Scientist: Which surface of this Bacillota Smr domain-containing protein does the minibinder cover?

Target: MTEYRHGSVVELDIHGETRESAMHLLTHWLSHTPADVQEVRVIHGCHGGTVLRDMVRRQLKHPRIASKLITLNPGETRLILKKG

Starting binder: GGGEFERYDLMKDVLETPEGEDIFFAVVEIARRRGLTRDADIIRVLNFAARLLKKHASSVADKLRLFKRMAEALEEEGATSAEAMMRVLRRVAQ

Co-folded model of the target and the binder:
Amino acid sequence: MTEYRHGSVVELDIHGETRESAMHLLTHWLSHTPADVQEVRVIHGCHGGTVLRDMVRRQLKHPRIASKLITLNPGETRLILKKG
Amino acid sequence: GGGEFERYDLMKDVLETPEGEDIFFAVVEIARRRGLTRDADIIRVLNFAARLLKKHASSVADKLRLFKRMAEALEEEGATSAEAMMRVLRRVAQ
């Protein structure tokens, strides 16, 4: 999983991870992320299947997540985080 | 919140389904093929669809049926502007 930060927005690229690995990495990251991060852009892709997309959109749960937003890019999901 | 959060509120129940998500991105793809290169124009079309779904359908199943009909009509009719697409959507919803 590759991490990139711009201000209060973090980009997490989970391309090439298995569903189980990605869920573990995202959950762990969300539990240890700084309180000043307001948004996570999860880059999961849409080529070669929808397993990671569906996991992020519909299976991933964590107390820090306030909402999940779809953009016009089918390969990404925005996680809006609760203020910490 | 993001400047696009309003769209999620109107369409959230549809977009939480895999079918609704597939239709949503089918409309995005149609719009891009027809020359809507600015995201703002595509967002206008999708927001309008969301408002029509809320107005004319009450269950998720009814919203999905109507949204599918909207996408099919957009594919068939060759509209090339946000305004033309919104006219198609309005006609389908009525």
């Amino acid at each position: 999983m590759t991490e990139y930060r711009h201000g209060s927005v973090v980009e997490l690229d989970i391309h090439g991870e298995t569903r189980e690995s990605a869920m573990h990495l995202l959950t762990h990251w969300l539990s240890h992320t700084p309180a000043d991060v307001q948004e996570v852009r999860v880059i999961h892709g849409c080529h070669g299947g929808t397993v990671l997309r569906d996991m992020v959109r519909r299976q991933l749960k964590h107390p820090r997540i306030a909402s999940k937003l779809i953009t016009l890019n089918p390969g990404e999901t925005r996680l809006i985080l609760k203020k910490g | 919140g993001g400047g696009e959060f309003e769209r999620y509120d109107l369409m959230k129940d549809v977009l939480e389904t895999p079918e609704g998500e597939d239709i949503f991105f089918a409309v995005v793809e149609i719009a891009r093929r027809r020359g809507l290169t600015r995201d703002a124009d595509i967002i206008r079309v999708l927001n309008f669809a969301a408002r029509l779904l809320k107005k004319h359908a009450s269950s998720v199943a009814d919203k999905l049926r109507l949204f599918k009909r909207m996408a099919e009509a957009l594919e068939e009719e060759g509209a090339t502007s946000a305004e033309a697409m919104m006219r198609v959507l309005r006609r389908v919803a009525q």

Colleague: It covers a hydrophobic patch around target I70 and L72, beside a helix bearing R53, D54, R57 and R58. All structures and binding outcomes here are computed, not measured.

Scientist: The first trial edits the binder: L to W at position 15 and F to W at 24. Both originals touch target I70, and F24 also touches L72. What is the predicted outcome?

Colleague: Greatly impaired binding, with no reliable placement. Tryptophan may be too bulky at either site. The starting design stays.

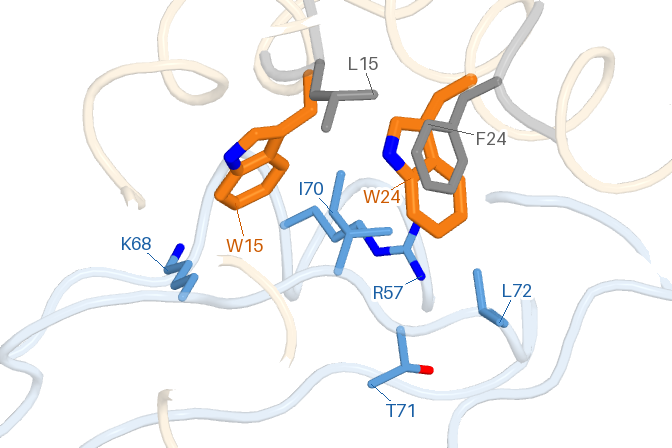
L to W at 15 and F to W at 24, old side chains gray and new orange, with target I70 and L72 in blue. Throughout, dashed lines are the polar contacts of just the one model drawn; some don't hold up in repeat predictions, and the text doesn't count them.

Scientist: Take G to E at position 2, P to K at 18 and E to R at 72. Only P18 has a steady contact, with target R58. Is predicted affinity lower?

Colleague: No, it is higher, making this the best design so far. Binder K18 hydrogen-bonds to target T50 and forms a salt bridge with D54. That plausibly helps, as the other new residues make no lasting contact, but all three edits carry forward together.

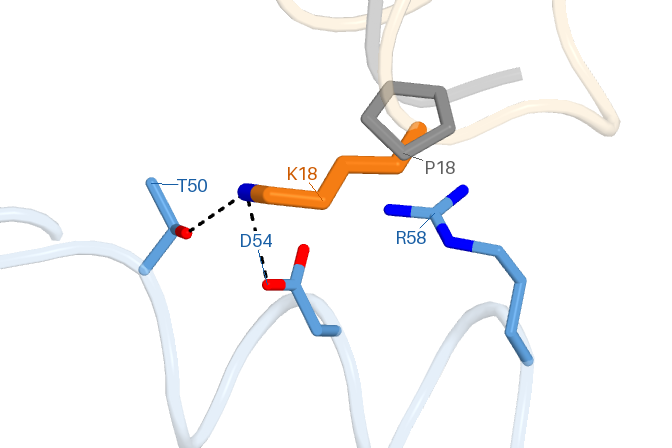
P to K at 18, with target T50, D54 and R58.

Scientist: Up, down or flat for F to M at position 24 and F to I at 25? Both rings cover target I70 and L72, and F25 also reaches R53, N73 and P74.

Colleague: Predicted binding is far down, with no dependable arrangement, so both edits are dropped. The patch may need broad, flat rings.

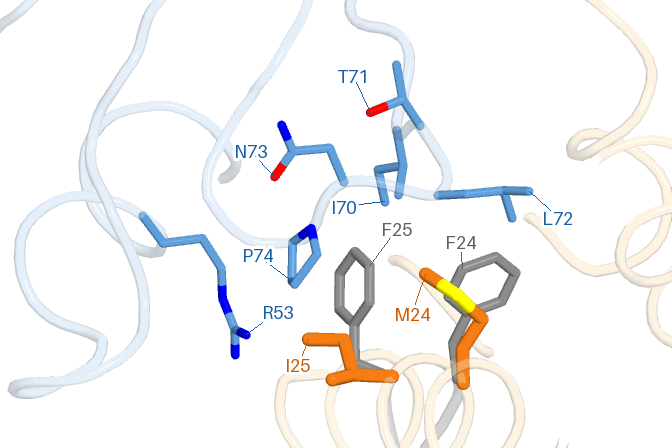
F to M at 24 and F to I at 25, with target I70, L72 and P74.

Scientist: Do E to K at position 21 and I to V at 43 tighten or loosen the modelled complex? E21 pairs with target R53, R57 and R58, while I43 touches target L72.

Colleague: They loosen it greatly, leaving the docking uncertain. A positive charge facing arginines is the likelier problem.

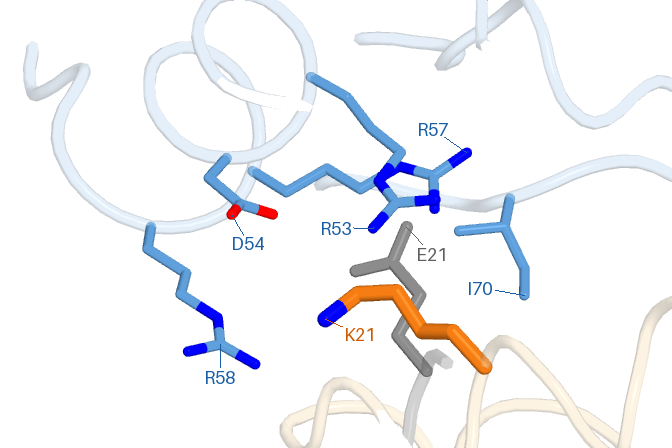
E to K at 21, with target R53, R57 and R58.

Scientist: Characterise K to E at position 18, D to E at 22 and V to I at 28. The originals respectively bond to target T50 and D54, pair with R53, and graze L72.

Colleague: Impaired binding is predicted. Binder E18 probably repels target D54, and E22 loses the salt bridge. Binder I28 meets target L72, but both phenylalanines lose it, suggesting crowding.

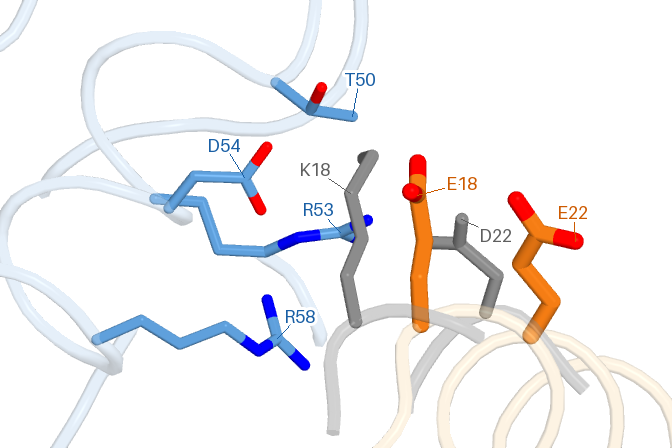
K to E at 18 and D to E at 22, with target R53 and D54.

Scientist: Consider F to S at position 5, F to D at 25, D to E at 39 and A to E at 40. F5 touches target I70 and T71, F25 covers the patch, D39 touches target L72, and A40 has no steady partner. Is less affinity expected?

Colleague: Yes, far less, and no clear binding mode emerges. Burying aspartate in the patch is probably costly, though the edits aren't separated.

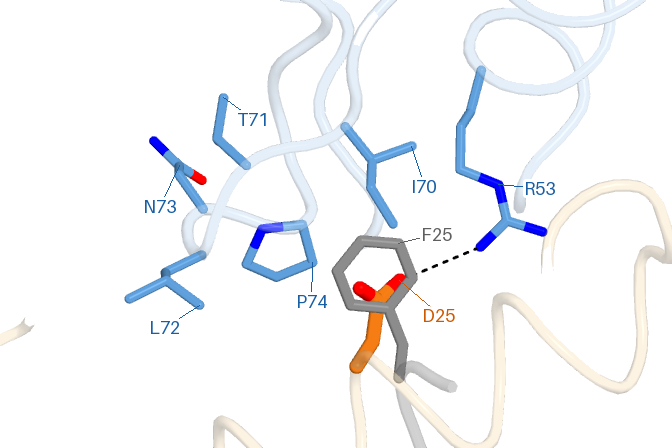
F to D at 25, with target I70, L72 and P74.

Scientist: Up, down or flat for F to N at position 25 and D to Y at 39, both contacts of target L72?

Colleague: Sharply down in the prediction, with the interface unresolved. Even a neutral polar residue may replace the ring poorly, or tyrosine may crowd its neighbours.

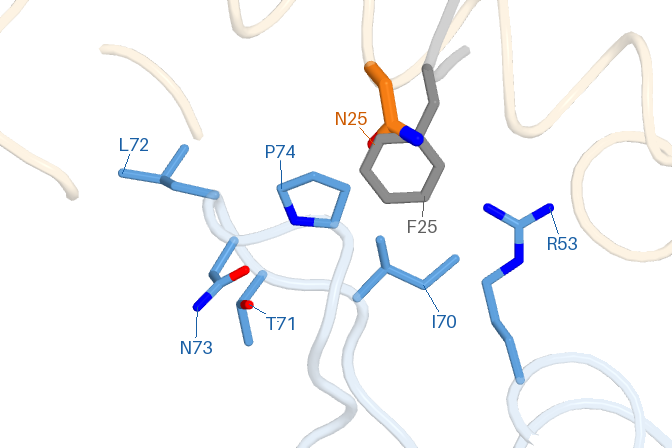
F to N at 25, with target I70, L72 and P74.

Scientist: Try E to Q at position 4, L to M at 15, K to R at 18 and I to L at 43. In order, the originals graze target I70 and T71, touch I70, bond to T50 and D54, and touch L72. Tighter or looser?

Colleague: The modelled complex loosens, despite hydrogen bonds from binder Q4 to target R78 and from binder M15's backbone to target R58. The D54 salt bridge and L72 packing persist. Losing position 15's packing and the T50 bond may outweigh the gains.

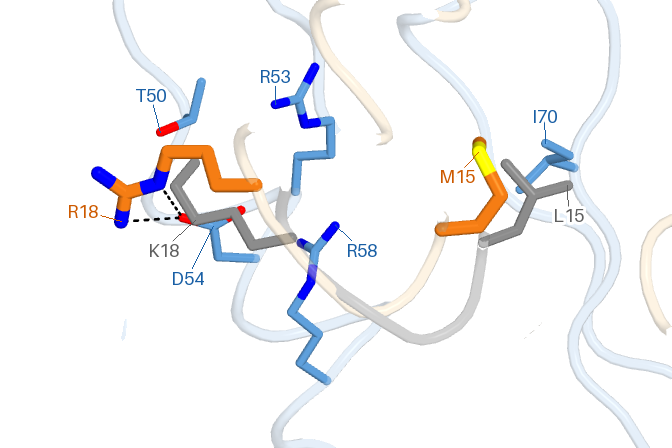
K to R at 18 and L to M at 15, with target T50, D54 and I70.

Scientist: Characterise F to D at position 25 with R to Y at 32. F25 covers the patch, and R32 hydrogen-bonds to target L72's backbone.

Colleague: Severely impaired predicted binding, without a trustworthy structure. Both the packing and the hydrogen bond are plausibly lost.

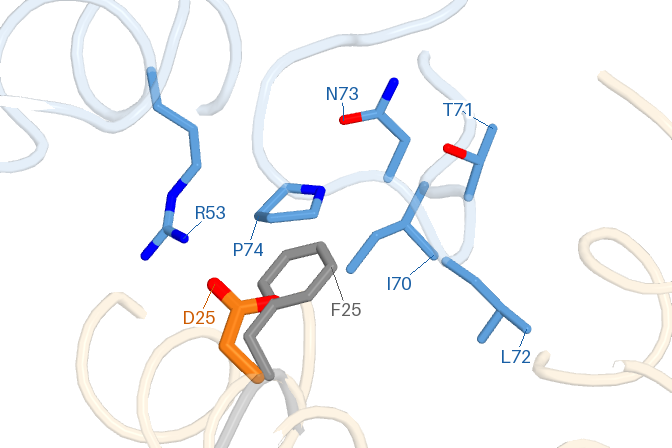
F to D at 25, laid onto the earlier design's pose, with target I70 and L72.

Scientist: Does affinity fall with K to G at position 18 and D to P at 39? K18 bonds to target T50 and D54, and D39 touches target L72.

Colleague: Yes, predicted affinity falls steeply, and placement is uncertain. Both positions lie in binder helices, which glycine and proline may destabilise.

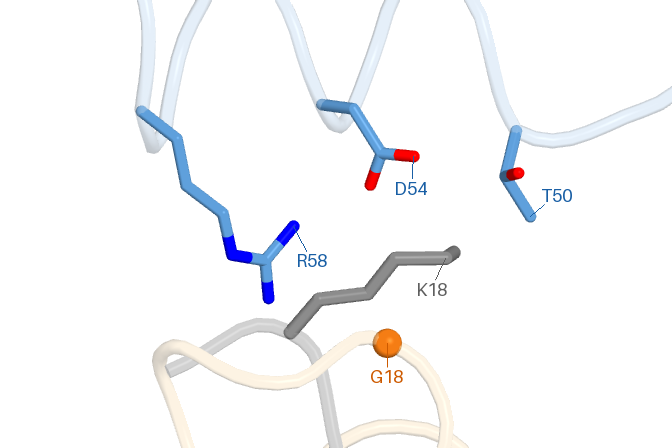
K to G at 18, with target T50 and D54.

Scientist: Up, down or flat for Y to F at position 8, K to P at 18 and F to D at 25? The originals respectively contact target L69 and I70, T50 and D54, and the patch.

Colleague: Far down computationally, with no convincing complex. Aspartate at 25 is again my suspect, since the starting design accommodates proline at 18.

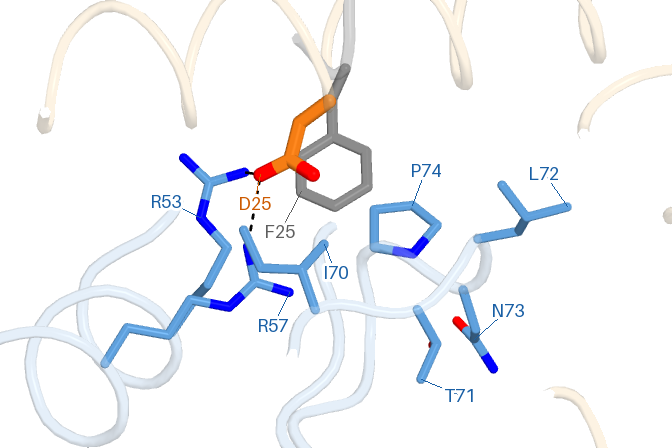
F to D at 25, with target R53, I70 and L72.

Scientist: Do Y to F at position 8 and L to V at 15 tighten or loosen things? Both originals touch target I70, and Y8 also touches L69.

Colleague: They tighten the modelled complex and join the best design so far. Both new residues rest against target I70, and binder V15's backbone hydrogen-bonds to target R57. Smaller nonpolar side chains may fit more snugly, though neither edit earns credit alone.

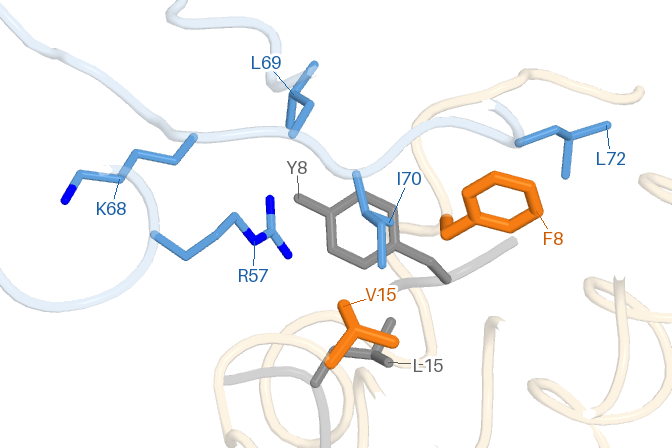
Y to F at 8 and L to V at 15, with target R57 and I70.

Scientist: Characterise E to I at position 6 and K to R at 12. E6 touches target T71 and hydrogen-bonds to L72's backbone, while K12 grazes target S67 and K68.

Colleague: Impaired binding is predicted, so neither stays. Binder R12 brushes target L69. Binder I6 still touches target T71, but its side chain cannot hydrogen-bond, which may explain the decline.

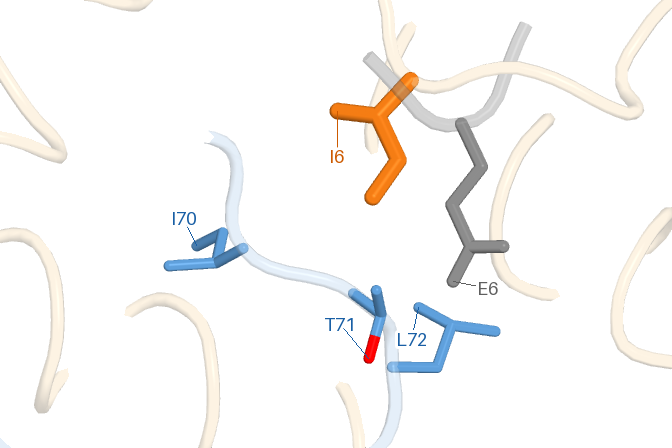
E to I at 6, with target T71 and L72.

Scientist: Is less affinity retained with K to D at position 18 and R to V at 32? K18 bonds to target T50 and D54, and R32 to target L72's backbone.

Colleague: Yes, far less is predicted, and the contacts cannot be assigned. Aspartate may repel target D54, and valine cannot replace arginine's hydrogen bond.

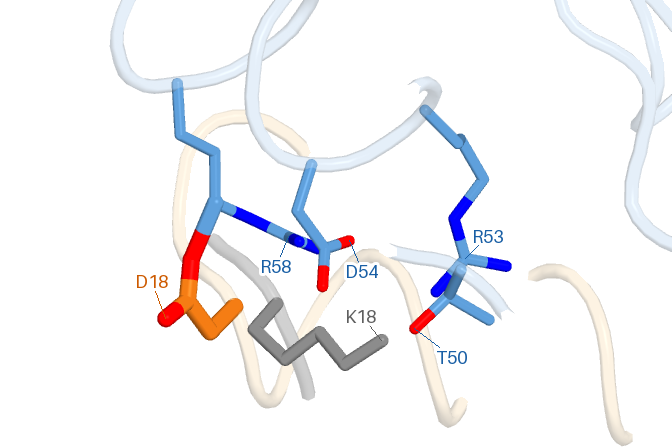
K to D at 18, with target T50 and D54.

Scientist: Up, down or flat for E to M at position 6 and F to D at 24? E6 engages target T71 and L72, and F24 covers target I70 and L72.

Colleague: Far down in the model, with no settled orientation. These edits probably sacrifice a hydrogen bond and put charge against hydrophobic side chains.

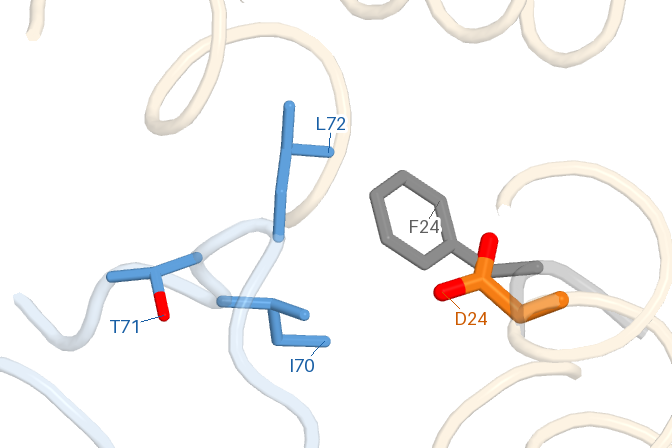
F to D at 24, with target I70 and L72.

Scientist: Take E to S at position 6, K to R at 18 and L to F at 46. The originals respectively engage target T71 and L72, bond to T50 and D54, and skim L72. Tighter or looser?

Colleague: Looser, by prediction. Binder R18 keeps both bonds but sits near target R58 as well as R53. Binder F46 meets target L72, while binder S6 loses steady contact and R32 loses its hydrogen bond. Those losses may outweigh the added packing.

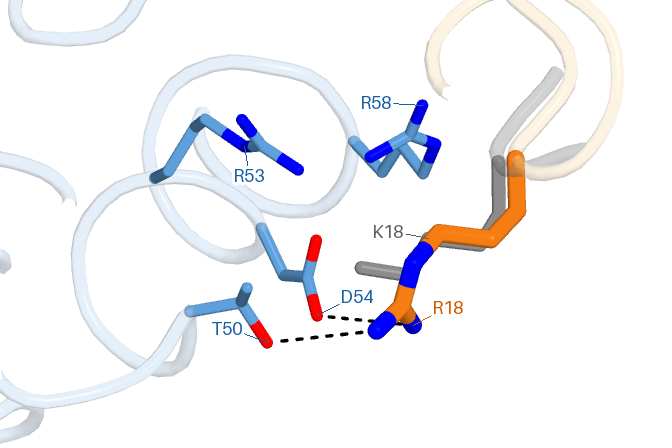
K to R at 18, with target R53, D54 and R58.

Scientist: Characterise F to N at position 5, R to Q at 7, I to T at 43 and A to G at 50. R7 touches target L69 and I43 touches target L72; the others now lack steady contacts.

Colleague: Improved binding is predicted, and all four edits stay. Binder N5 and T43 only brush target L69 and L72 respectively, while binder Q7 and G50 have no lasting partners. The contacts don't explain the gain.

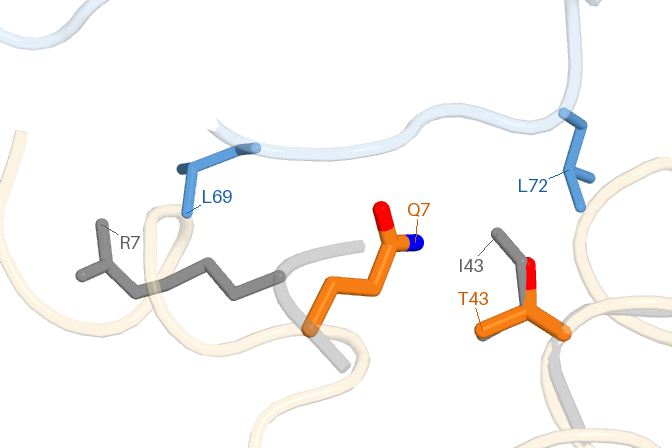
I to T at 43 and R to Q at 7, with target L69 and L72.

Scientist: Which design is best overall?

Colleague: That one, with a confidently modelled interface and far better predicted binding than the start. It carries E2, N5, Q7, F8, V15, K18, T43, G50 and R72.

Final binder: GEGENEQFDLMKDVVETKEGEDIFFAVVEIARRRGLTRDADITRVLNFAGRLLKKHASSVADKLRLFKRMARALEEEGATSAEAMMRVLRRVAQ

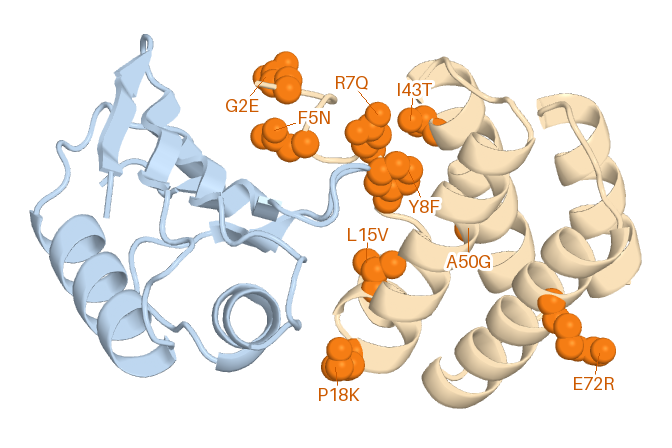
The final complex, target pale blue and binder pale orange, with side chains differing from the start as orange spheres.

Scientist: What does this target want from a binder?

Colleague: Edits come in groups, so individual roles are inferred. The predictions favor hydrophobic cover for target I70 and L72: binder phenylalanines at 8, 24 and 25, compact valine at 15, and support from D39 and I42. Binder R32 adds a hydrogen bond to the target's backbone.

Along the target's charged helix, they favor acids at binder 21 and 22 facing the arginines, and lysine at 18 reaching target T50 and D54. They disfavor designs with acids at 18, positive charge at 21, polar replacements at 24 or 25, or extra bulk that comes at the expense of existing contacts.